Side-chain chemistry of a minibinder for a Caldibacillus debilis protein

How can a small protein cover a helix where greasy side chains lie among polar and charged ones? Burying hydrocarbon is generally favorable, but a polar group taken out of water needs a new partner. An 89-residue helical minibinder faces this problem on the sporulation initiation phosphotransferase B C-terminal domain-containing protein of Caldibacillus debilis. All structures and outcomes here are predicted by a model, and none has been checked by experiment.

Target sequence: MKGKRGKKFFMQEEWDVVEILKKVRHDSLNHIQIVKGYLALEKIDKAKEALDHWTDRLRKESALSGLKGAKLSVLLLTYPYRQWPVRLEYELIGDGKSLRIEEERLAEWLENFLRKLNRSASWERENVLTLEMHFREKETYFSFLFSGSLNDPSFLKEIEQATEEPLYIDHAEDGRNRFSFELRWNENGKGKE

Starting binder: NKVNVDKLAEEAKREVRRELGGIPPPQMELLMDIIDMVRESGPTEAEDVMNKLLEKVNKVKALPIDQELKDILDDFADIFRDVLEDALQ

Predicted starting complex, target first:
Amino acid sequence: MKGKRGKKFFMQEEWDVVEILKKVRHDSLNHIQIVKGYLALEKIDKAKEALDHWTDRLRKESALSGLKGAKLSVLLLTYPYRQWPVRLEYELIGDGKSLRIEEERLAEWLENFLRKLNRSASWERENVLTLEMHFREKETYFSFLFSGSLNDPSFLKEIEQATEEPLYIDHAEDGRNRFSFELRWNENGKGKE
Amino acid sequence: NKVNVDKLAEEAKREVRRELGGIPPPQMELLMDIIDMVRESGPTEAEDVMNKLLEKVNKVKALPIDQELKDILDDFADIFRDVLEDALQ
């Protein structure tokens, strides 16, 4: 149970490709069954809504193939299957092919943040994290907006303190049931303090 | 026996969320819409309410859906029956 999987494997569970494909297939069948269920009930408008939702999700997942790097894509693709209390909604804005920072460092930061956020989130109300990934030539950053309930928000200070060059946090705002900030990096690997 | 279908629907939604809260959101939304379809159908007698619910559940179960969803629909019907029986007391 220990030894081979040290800290250099920042995802402590290596996702088996076969298991990922099984989960993707199961999720697709689930969406199809929901659409068919609404059609059987003659709820055409609800069937359309379910199909539009599934199509939008597929579009967002397809956009991840434009990212340079497997770790970030795998993290985002596998997130819905972790059964965590925080729902993740993400958008790619711009062209993910222009990612200039080492993708593994960004993916490692994001996974650590997501794990700590989900450990702190309460099941008492709906928790939503909105992640906008901006990949435009002069505007490359991640924007985070959380809405929900946290049992212990102290992890936010831990994340800020652990964030090292070339990554830095900007525009942080805190509230009782929400927070927001931007994760930024510079092109030559130096972060802002 | 007559029931207040609006009160029954809201109580049933609450109990389904409590008992089946771990199922995926799309499946939960389907269950909530089935309750709303019964509310909108107009039956006010307990037997008619239950028969209408089972009609809708059975239409979905007749599709080639996986066993997990069939099991969820069975649990949903049982929860609804319990809520309906409680409302009649």

Each variant is built on and compared with the current lead, initially the starting binder. Changes always belong to the binder.

What happens with I34V, which shortens a helix 2 side chain, and P64N, which replaces a loop proline?

Result: The modelled interaction gets weaker. In the current lead, binder I34 rests against target L41 and binder P64 against target K36. The variant cannot be placed reliably, so reduced packing and a looser loop are only possible explanations. Neither change is kept.

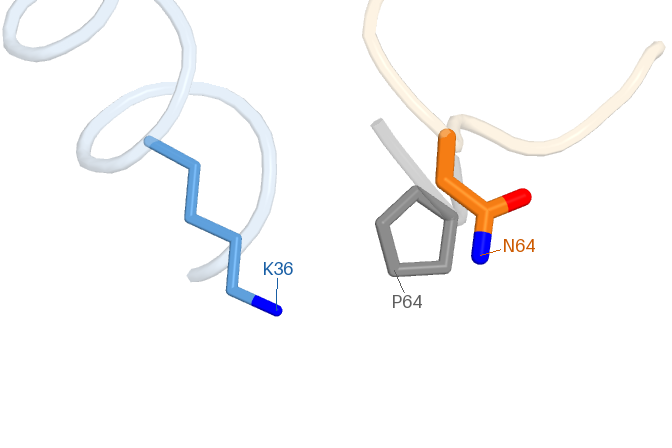
P64N beside target K36, with the old side chain in gray, the new one in orange and target residues in blue. Throughout, dashed lines are the polar contacts of just the one model drawn; the text follows the consensus of the predictions, so the two can differ.

How does the binder fare with M37V in helix 2 and L63Q in a loop?

Result: There is a large predicted loss. The methionine reaches target L41 and K43, and the leucine covers target K36 and A40. No dependable complex emerges for the variant. Shorter valine and polar glutamine may both cover these surfaces poorly, and the current lead stays.

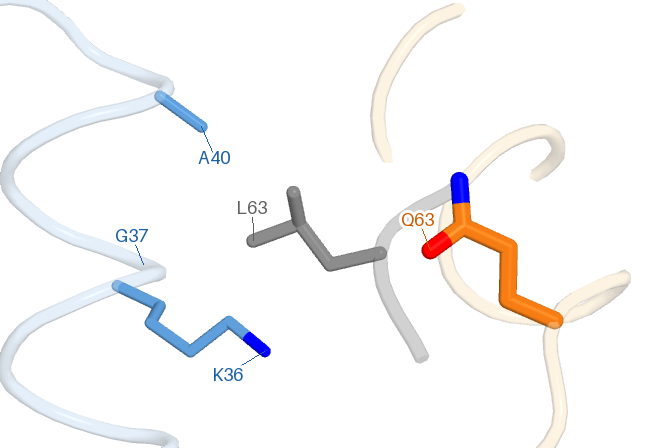
L63Q near target K36, G37 and A40, with the variant overlaid on the earlier pose.

What follows from replacing two acids, through E40W in helix 2 and D66H in a loop?

Result: The pair is predicted to be very damaging and is dropped. Binder E40 has no steady partner, and binder D66 only grazes target H26 and Q33. These sparse contacts do not explain why the variant has no clear binding position.

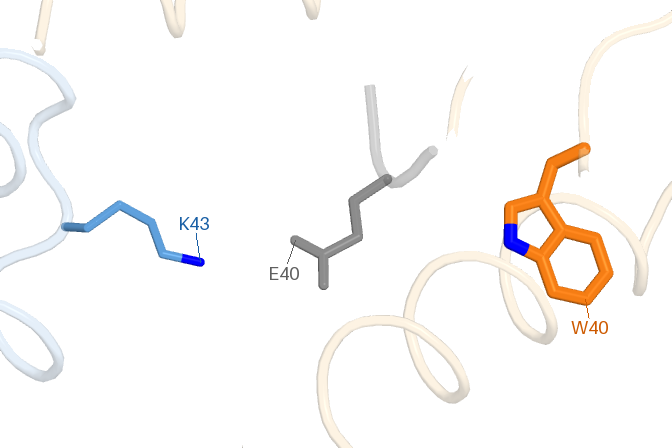
E40W near target K43, superimposed on the earlier pose.

What is the effect of exchanging isomers in helix 2, with L30I and I34L?

Result: The modelled interaction gets much stronger, and this variant becomes the current lead. Binder I30 keeps the contacts with target I34 and Y38, adding one with G37 and a backbone hydrogen bond to Y38. Binder L34 still meets target L41. Elsewhere, binder R17 now lies against target E124 and R125, and binder P24 against target N30. Since side-chain size is unchanged, a closer match of shape is plausible, though neither change can be credited alone.

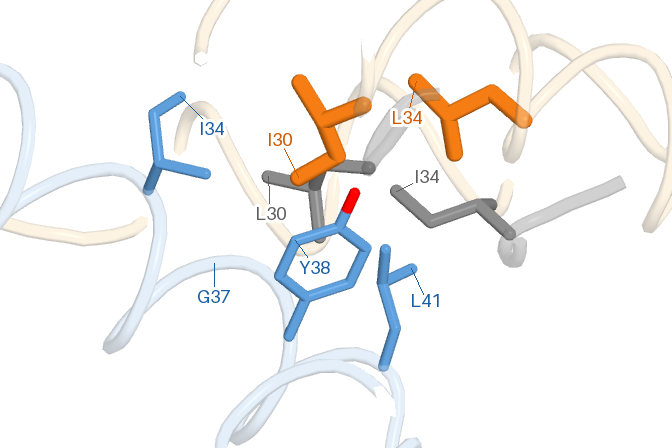
L30I and I34L with target I34, G37, Y38 and L41.

How does the model respond to R17E, a charge reversal in helix 1, plus I72L in helix 4?

Result: The predicted effect is negative, so the current lead stands. Binder R17 lies along target E124, R125 and E126, whereas glutamate finds no lasting contact, perhaps because the two target acids repel it. Binder P24 and Q27 also lose their packing against target N30. Position 72 has no steady target contact with either side chain.

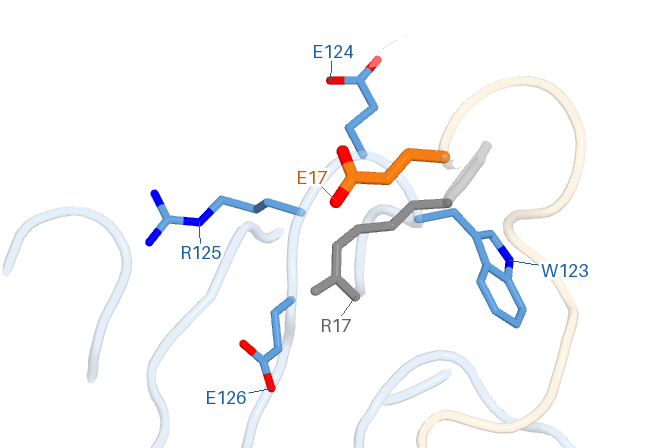
R17E beside target W123, E124, R125 and E126.

What comes of combining E19T in helix 1, G21M in the following loop and L34W in helix 2?

Result: This variant is far less likely to bind, by the model, and is set aside. Beforehand, binder E19 skims target R5 and K7, binder G21 skims target W123, and binder L34 sits against target L41. The new arrangement is uncertain. Tryptophan may be too bulky, or the loop may need glycine's flexibility.

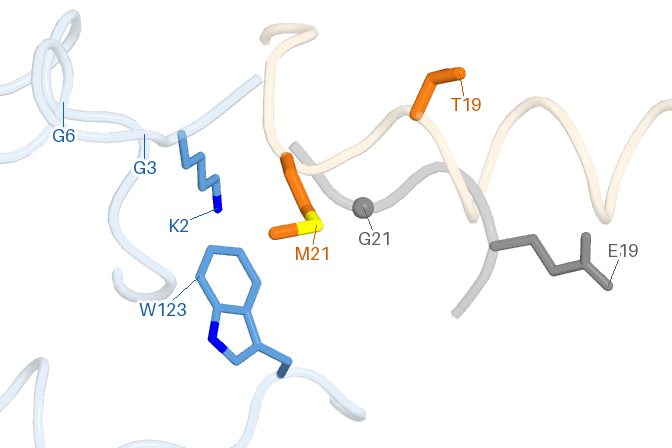
G21M and E19T with target K2, G3, G6 and W123.

What do K56S in helix 3, I65T in a loop and E68I in helix 4 do together?

Result: They bring a large predicted loss and are not kept. Binder K56 and I65 touch target L41 and Q33 respectively, while binder E68 hydrogen-bonds to target H26. The model cannot dock the variant convincingly. Serine and threonine offer less hydrocarbon, and an isoleucine side chain cannot hydrogen-bond, so any of the three could contribute.

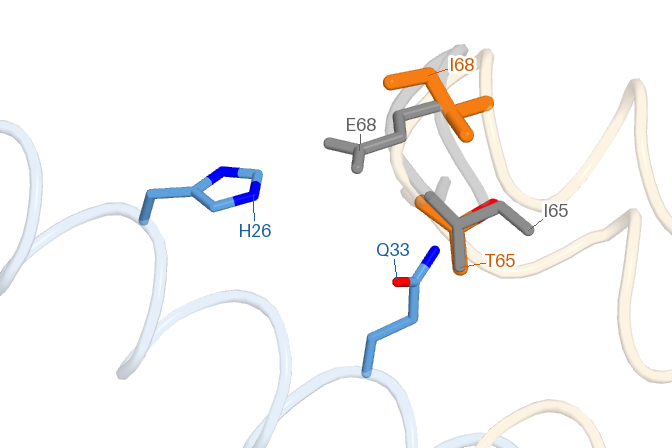
I65T and E68I with target H26 and Q33.

How do P24E, just before helix 2, and L69P, within helix 4, affect the design?

Result: The modelled interaction gets much weaker, leaving the current lead in place. Binder P24 contacts target N30, and binder L69 covers target Q33 and I34, but their replacements cannot be located with confidence. Proline lacks the backbone NH used in helical hydrogen bonds, so it may distort helix 4.

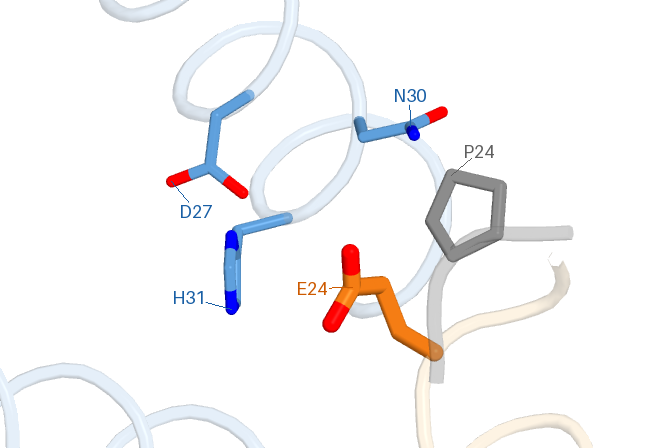
P24E near target D27, N30 and H31, overlaid on the earlier pose.

What about the neighboring helix 4 changes E68L and L69R?

Result: The predicted effect is strongly negative, and both are discarded. Leucine cannot reproduce the glutamate's hydrogen bond to target H26, while arginine puts a charge where binder L69 meets target Q33 and I34. Either could matter, but there is no reliable complex to inspect.

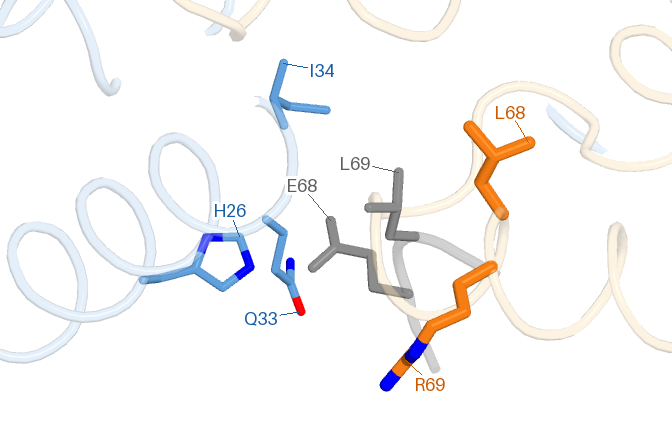
L69R and E68L with target H26, Q33 and I34, superimposed on the earlier pose.

What happens when helix 2 takes P26V, E29D and I30F?

Result: A predicted gain makes this the current lead. Binder V26 adds target N30 to the proline's contacts with H31 and I34. Binder E29 only brushes target Y38 and H53, but D29 forms a salt bridge with target R87, albeit near the like-charged E126. Binder F30 spans target I34, G37, Y38 and now L41, without the earlier backbone hydrogen bond. Having no side chain, target G37 plausibly leaves room for the ring.

Packing also appears between binder M37 and target Y38 and between binder D66 and target Q33. It fades between binder L34 and target L41, and between binder P24 and Q27 and target N30. Each change's share in the outcome is unknown.

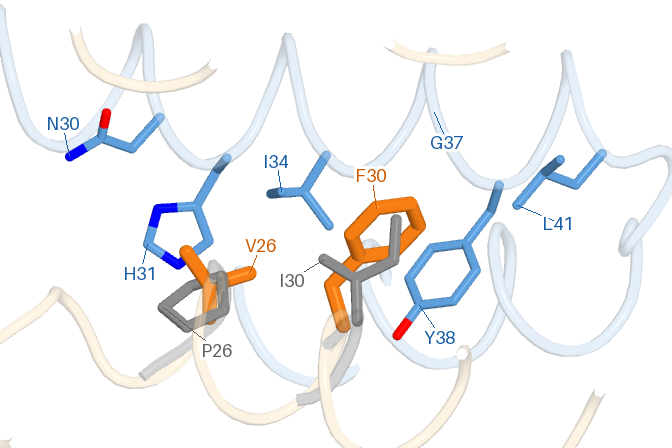
I30F and P26V with target N30, H31, I34, G37, Y38 and L41.

How does the design respond to two loop changes, P24H and D66Q?

Result: By the model, it is much less likely to bind, so neither is adopted. Binder P24 now hardly reaches target N30, while binder D66 nestles against target Q33 with a backbone hydrogen bond. The variant's placement is unresolved. Proline and aspartate may help set the shapes of their loops.

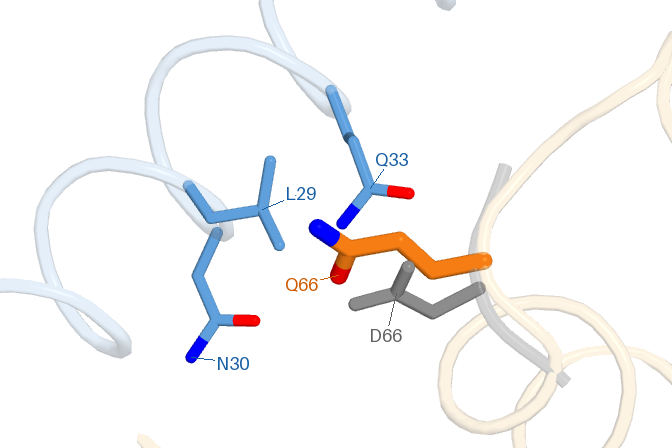
D66Q near target L29, N30 and Q33, overlaid on the earlier pose.

What is the outcome of R14N in helix 1 together with L34I in helix 2?

Result: The combination is predicted to be highly damaging, and the current lead stays. Binder I34 packs against target L41, which the leucine only grazes. However, the short N14 scarcely reaches target E124, where the arginine rests, and binder R17 loses target E126. Removing a long, positive side chain beside this acidic loop may be the cause.

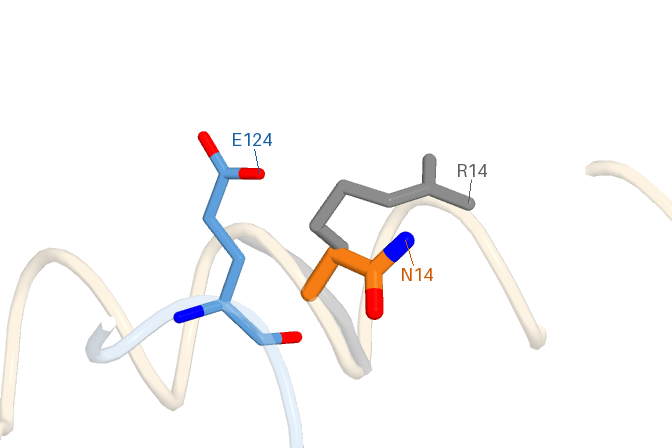
R14N beside target E124.

What is the outcome when L34I is paired with P25F, at the start of helix 2?

Result: This pair is predicted to be advantageous and is carried forward. Binder P25 only brushes target R87, whereas F25 lies against both V86 and R87. Binder I34 again meets target L41, and binder G22 gains a backbone hydrogen bond to target Q83. Because the previous variant shares L34I, the contrast points to the new ring, the retained binder R14, or both.

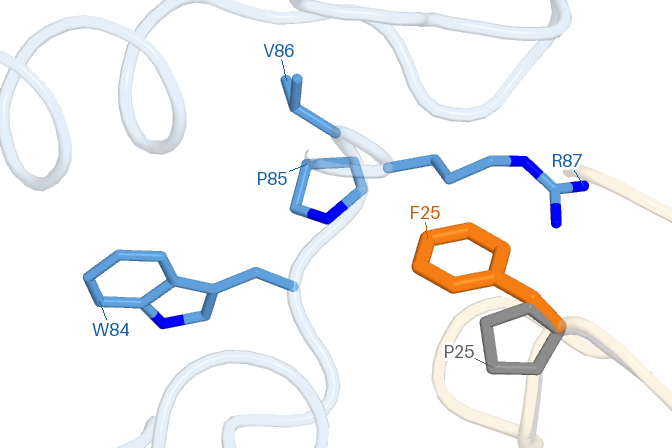
P25F with target W84, P85, V86 and R87.

What do three tyrosines do, with G22Y in a loop and Q27Y and F30Y in helix 2?

Result: The modelled interaction becomes far weaker, and none is kept. In the current lead, binder G22 and Q27 hydrogen-bond to target Q83 and N30 respectively, and binder F30 covers the patch around target G37. No trustworthy arrangement is found for the variant. Crowding or a buried hydroxyl could be responsible.

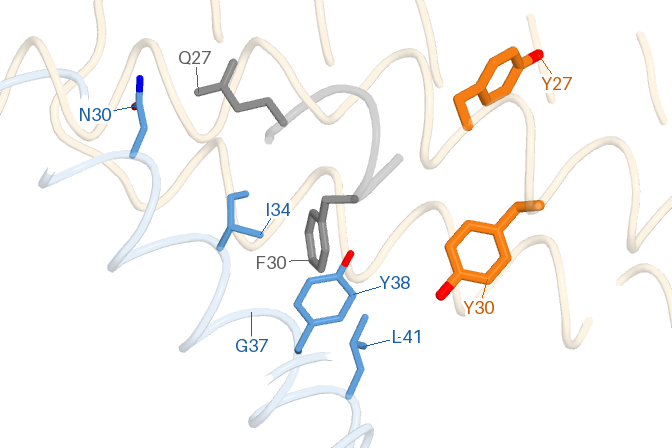
F30Y and Q27Y with target N30, I34, G37, Y38 and L41, superimposed on the earlier pose.

How does the binder fare with V26S in helix 2 and L63V in a loop?

Result: The predicted loss is large, and the current lead is retained. Binder V26 touches target N30, H31 and I34, and binder L63 touches target K36 and A40. Both replacements are smaller and may leave gaps, although the variant's contacts cannot be established.

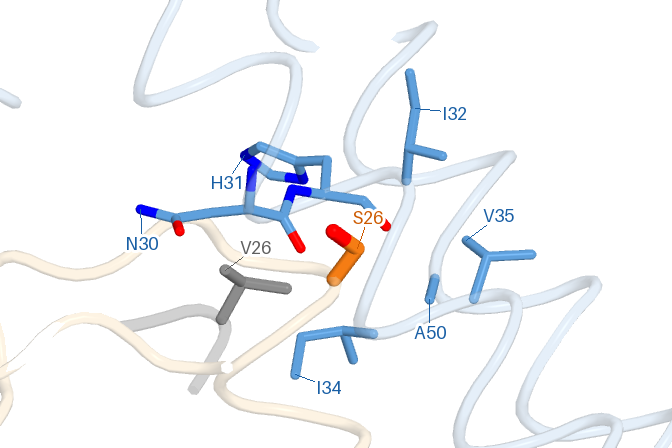
V26S near target N30, H31, I32, I34, V35 and A50, overlaid on the earlier pose.

The best design overall is the variant made with P25F and L34I, whose modelled interaction is much stronger than the starting binder's. Its net changes are P25F, P26V, E29D and L30F, with position 34 back at isoleucine.

Best design: NKVNVDKLAEEAKREVRRELGGIPFVQMDFLMDIIDMVRESGPTEAEDVMNKLLEKVNKVKALPIDQELKDILDDFADIFRDVLEDALQ

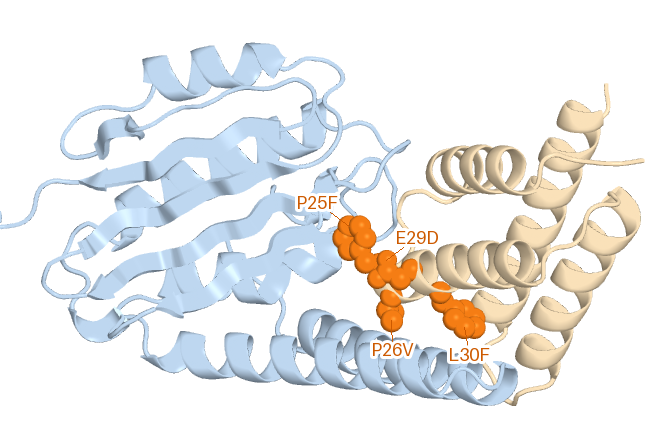
The whole final complex, with the target pale blue, the binder pale orange and side chains that differ from the start as orange spheres.

For this target, the predictions favor a nonpolar cover over the helix face bearing I34, G37, Y38 and L41. Binder V26, F30, I34, M37, V60 and L69 supply it, flanked by L63, I65 and the long side chains of K56 and K59. Binder F25 extends the contact to target V86 and R87.

Around that center, they favor matched polar partners: binder Q27 for target N30, D29 for target R87, D33 for target Y38 and K46, D66 for target Q33, and E68 for target H26. Binder arginines 14, 17 and 18 suit the acidic loop around target E124.

Because every variant combines changes, warnings about single positions remain inferences. The predictions argue against removing binder arginine 14 or 17, shrinking its nonpolar contact residues or making them polar, placing proline within helix 4, and putting bulky side chains at binder positions 21, 22, 27 or 34.